# Minibinder mutations against a cupin type-2 domain protein

The binder covered a surface made largely of loops, bordered by strands and short helices, on a cupin type-2 domain-containing protein from Alphaproteobacteria. All structures and outcomes here were computed, and none was measured.

Target sequence: MSVTIEKHYFTGNGRVPNSRLPLLIYRQALRGPEKVVEDALRLNRWVPSWYSGEGMWPHHHFHSEAHEIIMVTAGTHKGKFGGHDGREATLHAGDVIVIPAGVGHMGRGISDDLKVTGGFPLSNGIVDFRYGLPDEYDDCARRAAEVPLESFDPFFGLGGPLAQIWADADRGVRRPEPEQYDPALMTYLAA

Starting binder: MRDYEIITAEFLYSELDTVARALMDFLKDNGYLVISQPVDPDPDDDDDDVRDDRYRITAFRID

Predicted starting complex, target first:
Amino acid sequence: MSVTIEKHYFTGNGRVPNSRLPLLIYRQALRGPEKVVEDALRLNRWVPSWYSGEGMWPHHHFHSEAHEIIMVTAGTHKGKFGGHDGREATLHAGDVIVIPAGVGHMGRGISDDLKVTGGFPLSNGIVDFRYGLPDEYDDCARRAAEVPLESFDPFFGLGGPLAQIWADADRGVRRPEPEQYDPALMTYLAA
Amino acid sequence: MRDYEIITAEFLYSELDTVARALMDFLKDNGYLVISQPVDPDPDDDDDDVRDDRYRITAFRID
């Protein structure tokens, strides 16, 4: 029962900057009680910060200074990513999405029983809600590109998959194929 | 789980990168998580009109 990490790369479109860093979807990464998962995320320097039954804001937006993690703890959530002409994805309970600074996102649908937990890296900047105005595009793109890479993967710890994938992307190396990881190596499951 | 102090202020969207920036940077530099988000966003808004939208700055510390 591996954890699959999907990588989705988006380019800027003159309104939404997106990022050289891929958006990551961890399929079935949540294992065990919510408190245990959240405590482990904090040790990996990702801080749970908000809770919702309504999911992502249903207007397309991005954060120009902040990476974000969203965990679906119950139900199903549909979102659109990467701008107006971007891609839809559906997240089920146990799935997690990491949204790099600058990457557009919006809620597109929820199940009646949806529960999500959202959070940010400890090193995060200001969490701004940007609409994607053309005259702010260059400044937002610059700020998003300047947000530091993360050394800690939220589930696999220091030097884990997120850190490696984002470091590769920062050097112009893309890894578009889904990759599978052993859940026994997740920090909260490791003995 | 959460012991934090909440500080709020409101500015126009057009002020977030100018007048309000110093406050937000000060709070971030002093250990606050800082969020700036629209107050009462219009779900039908096209993005061209948002300059006079009110934004709430919320800052809190997580212990």

Each round mutated the template, meaning the best design so far, and was compared with it.

## Tyr55 to Lys

Binder Tyr55, in the third strand, packed against target Phe129 and Tyr131 and hydrogen-bonded to the Phe129 backbone. The predicted binding call for lysine was a loss. The variant could not be placed reliably, perhaps because a flexible, charged chain was a poor substitute for a ring beside these aromatics.

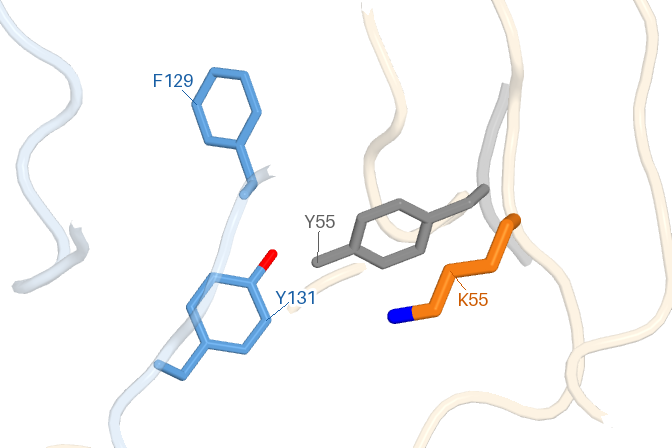
Tyr55 to Lys near target Phe129 and Tyr131, with the old side chain gray, the new one orange and target residues blue. Here and below, any dashes link polar atoms that lie close in one sampled model; a bond that most other predictions lack is treated as absent in the text.

## Arg51 to Phe

Binder Arg51, in the second helix, lay against target Leu133 and formed a salt bridge with Asp135. The computed verdict was neutral for binding. Phenylalanine kept the leucine contact, suggesting that the salt bridge was dispensable.

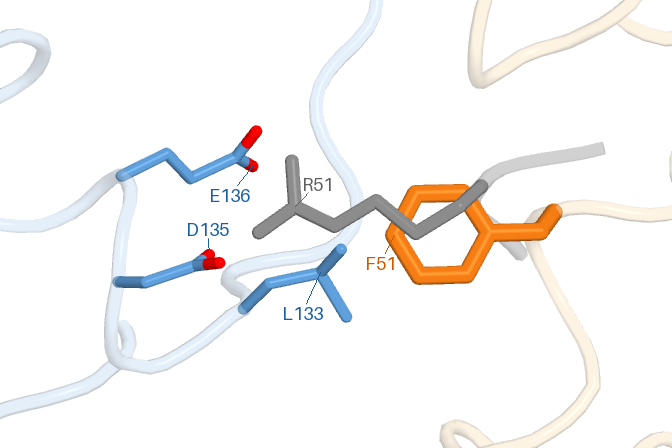
Arg51 to Phe near target Leu133 and Asp135.

## Asp47 to Ile

Binder Asp47, also in the second helix, had no steady partner on the target. Binding with isoleucine was computed to be essentially unaltered. The new side chain reached target Tyr131, but this added packing apparently counted for little.

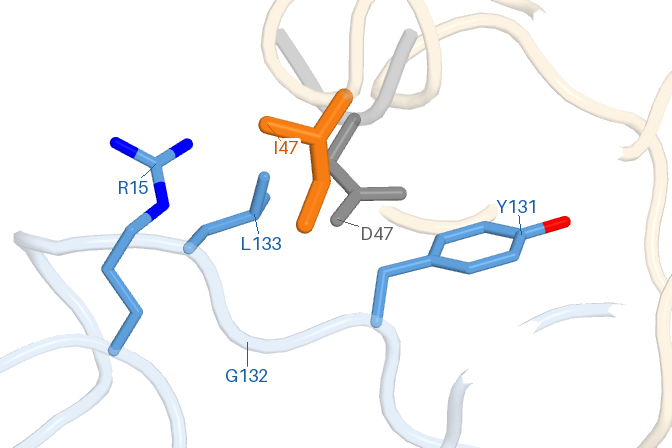
Asp47 to Ile near target Tyr131 and Leu133.

## Pro43 to Ile and Asp47 to Phe

Binder Pro43, in a loop, made a backbone hydrogen bond to target His59, while Asp47 had no lasting contact. The pair was expected to leave the complex about as strong. Ile43 only grazed target Trp57 and His59, and Phe47 settled against target His59, Tyr131 and Leu133. The new packing may have offset the lost bond.

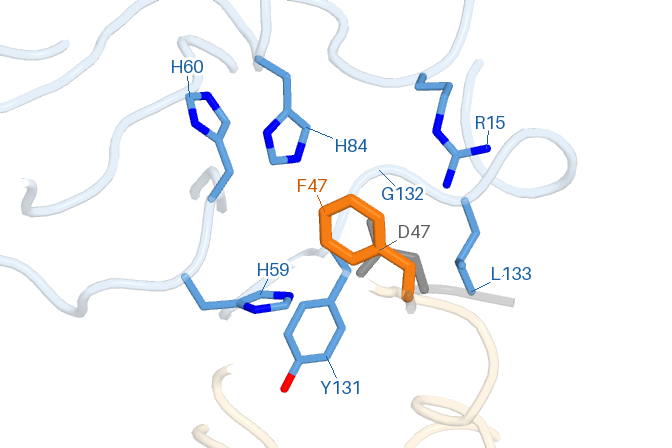
Asp47 to Phe near target His59, Tyr131 and Leu133.

## Val34 to Ala and Asp48 to Glu

Binder Val34, in the second strand, packed on target Ile126 and paired its backbone with Val127. Binder Asp48, in the second helix, brushed target Arg15 and Leu133. It seemed that these mutations left predicted affinity where it was. Ala34 lost the packing but made backbone bonds to target Gly125 and Val127, and Glu48 found no steady partner. Backbone pairing probably mattered more at position 34 than side-chain size.

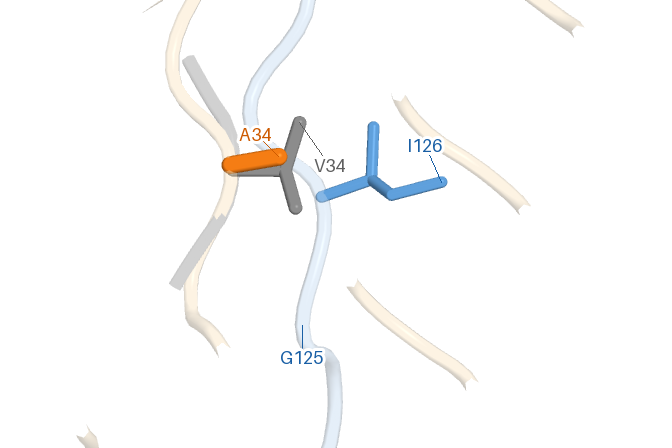
Val34 to Ala near target Gly125 and Ile126.

## Pro38 to Arg and Arg51 to Tyr

Binder Pro38, in the second strand, rested on target Trp57 and Phe129, while Arg51 met target Leu133 and Asp135. The predicted call was a large loss, with no trustworthy pose. Since position 51 had tolerated an aromatic ring, a bulky charge at 38 was the likelier cause, though neither mutation was tested alone.

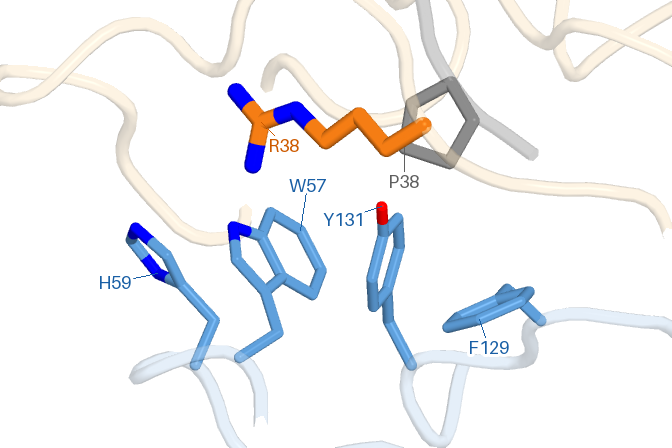
Pro38 to Arg near target Trp57 and Phe129.

## Met24 to Val and Val50 to Phe

Binder Met24, in the first helix, touched target Ile126, and binder Val50, in the second, touched target Tyr131 and Leu133. The modelled verdict was destabilizing for binding, and the binder's position became uncertain. Valine may have been too short at 24, or phenylalanine too large at 50.

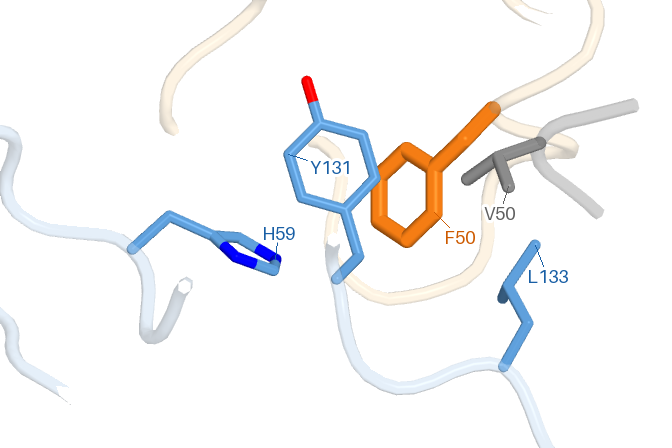
Val50 to Phe near target Tyr131 and Leu133.

## Gln37 to Asn

Binder Gln37, in the second strand, leaned on target Phe129. Computed binding with asparagine was much the same. The shorter side chain lost that contact while binder Ile35 gained one with target Phe120, so the glutamine probably contributed little.

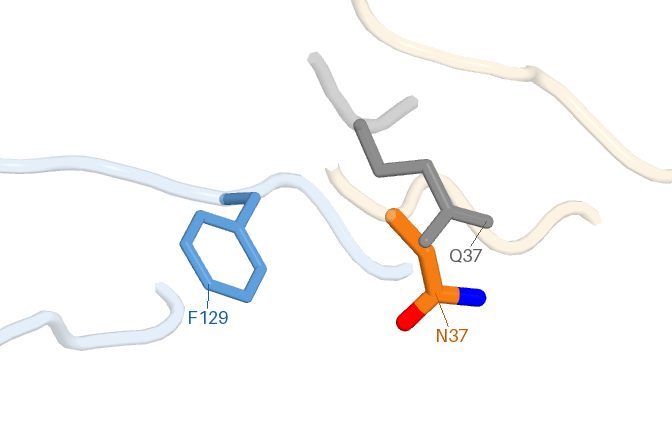
Gln37 to Asn near target Phe129.

## Tyr13 to Ala and Arg21 to Ile

Binder Tyr13, in a loop, packed against target Tyr131, Leu133 and Glu136 and hydrogen-bonded to that glutamate. Binder Arg21, in the first helix, formed a salt bridge with target Glu65. The pair was expected to weaken the complex greatly. No dependable pose emerged, and losing the ring, the salt bridge or both could have been responsible.

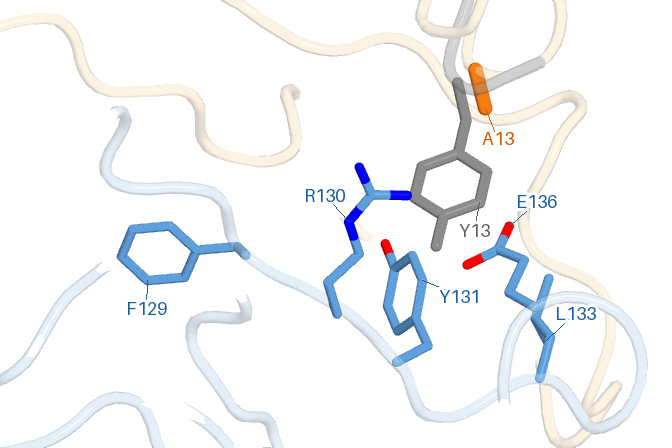
Tyr13 to Ala, with the variant laid onto the earlier pose, near target Tyr131, Leu133 and Glu136.

## Tyr13 to Glu and Leu33 to Val

Binder Tyr13 had the contacts just described, while binder Leu33, in the second strand, skimmed target Ser49, Phe120 and Val127. These mutations appeared to leave predicted affinity far lower, again without a reliable pose. Both rounds that removed Tyr13 fared badly, pointing to its ring and hydroxyl without isolating them. Glutamate might also have repelled target Glu136.

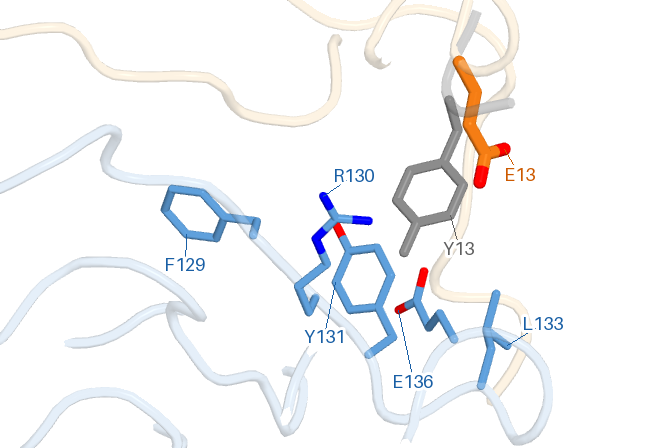
Tyr13 to Glu near target Tyr131, Leu133 and Glu136.

## Ser36 to Val

Binder Ser36, in the second strand, made backbone hydrogen bonds with target Val127 and Phe129. The predicted call for valine was a gain, and this variant became the template. Val36 kept only the Val127 bond but packed against target Asp128 and Phe129. Its branched side chain favors strand geometry and likely filled the space better.

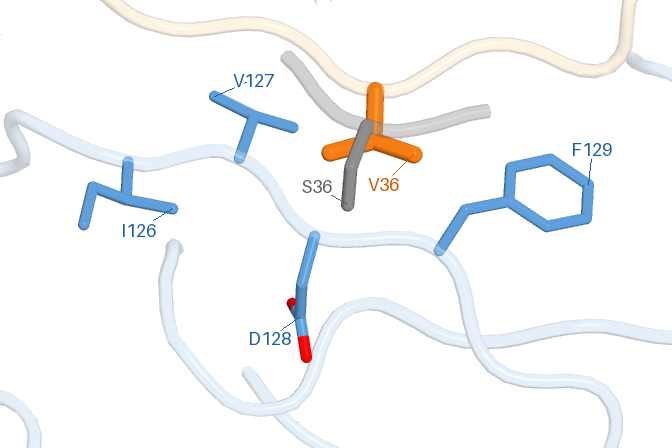
Ser36 to Val near target Val127, Asp128 and Phe129.

## Arg21 to His

Binder Arg21 paired with target Glu65 but also lay near the like charges of target Arg130 and Arg143. The computed verdict for histidine was neutral, so the template kept arginine. His21 packed against and hydrogen-bonded to Glu65, and reduced repulsion may have compensated for the lost salt bridge.

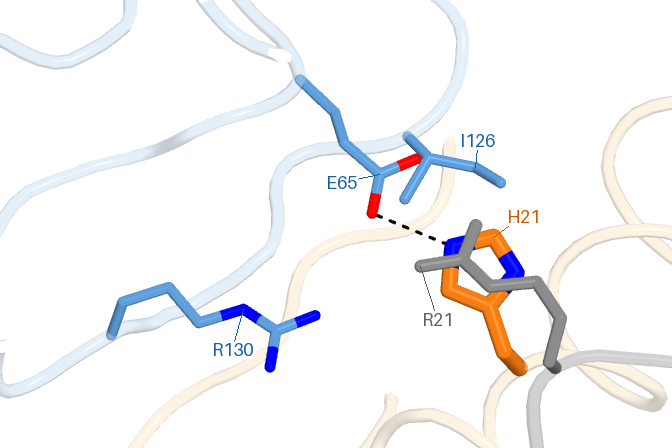
Arg21 to His near target Glu65 and Arg130.

## Pro38 to Glu

Binder Pro38 sat against target Trp57 and Phe129. Weaker binding was computed for glutamate. The binder shifted, its Glu38 met target Tyr131 instead, and its Tyr13 lost contact with target Arg130 and Leu133. As with arginine earlier, a charged chain seemed ill suited to this aromatic patch.

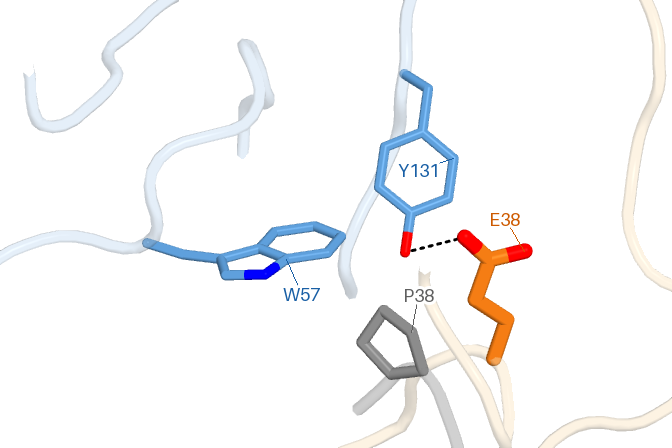
Pro38 to Glu, with the old binder laid onto the new pose, near target Trp57 and Tyr131.

## Asp17 to Glu and Phe60 to Leu

Binder Asp17, in a loop, formed a salt bridge with target Arg130 near the like-charged Glu136. Binder Phe60, in the third strand, had no steady target contact. The pair was expected to strengthen the complex and was carried forward. Glu17 bridged target Arg130 and Arg143, though it now lay near Glu65, and Leu60 grazed target Ser49. Glutamate's longer reach was a plausible explanation, but its effect was not separated from leucine's.

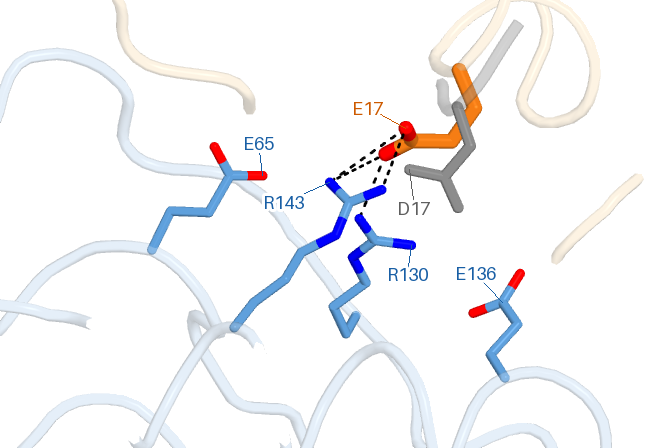
Asp17 to Glu near target Glu65, Arg130, Glu136 and Arg143.

## Asp25 to Glu and Asp46 to Thr

Binder Asp25, in the first helix, only brushed target Ile126, and binder Asp46, in a loop, had no steady partner. The pair seemed to leave predicted affinity higher, and both mutations entered the template. Glu25 packed on Ile126, while Thr46 remained without a partner. Elsewhere, binder Arg2 gained a salt bridge to target Glu38 and a hydrogen bond to Tyr51, and binder Pro38 left target Trp57. Glutamate's extra length and helix preference may have helped, but neither mutation could be credited alone.

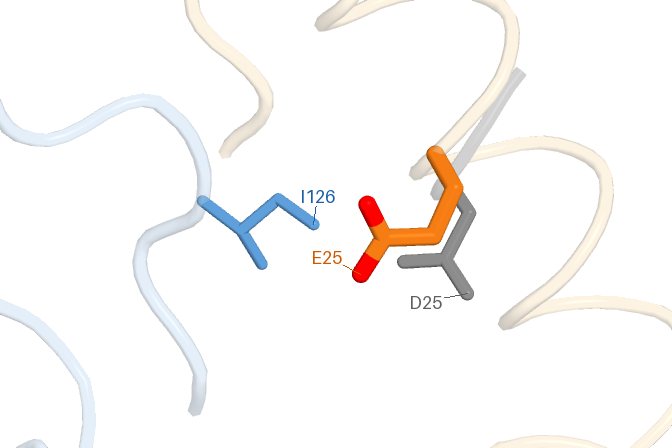
Asp25 to Glu near target Ile126.

## The resulting design

The best design carried Ser36 to Val, Asp17 to Glu, Phe60 to Leu, Asp25 to Glu and Asp46 to Thr. It was predicted to bind far better than the start, with a confidently modelled interface.

Final binder: MRDYEIITAEFLYSELETVARALMEFLKDNGYLVIVQPVDPDPDDTDDDVRDDRYRITALRID

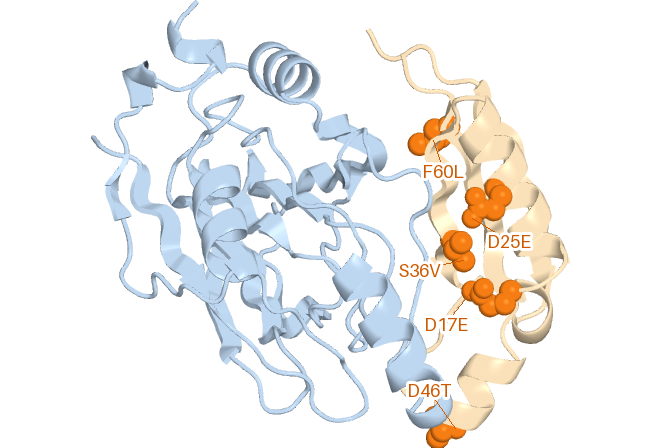
The whole final complex, with the target pale blue, the binder pale orange and side chains that differ from the start as orange spheres.

## What the predictions favored

The predictions favored a binder strand paired with the target backbone at Gly125 and Val127, with a branched nonpolar side chain at binder position 36. Around it, they favored keeping binder Tyr13 against target Leu133 and Glu136, Pro38 against target Phe129, and tyrosine over lysine at 55, although that tyrosine's contacts faded in later templates.

Paired mutations gave more tentative support for glutamate at binder position 17, reaching target Arg130 and Arg143, and for long side chains at 24 and 25 over target Ile126. Binder position 21 accepted arginine or histidine opposite target Glu65.

Added hydrophobic bulk at binder positions 47 and 51 brought no predicted benefit. The changes to avoid were charged replacements at 38 or 55, removal of Tyr13, and shortening Met24 while enlarging Val50.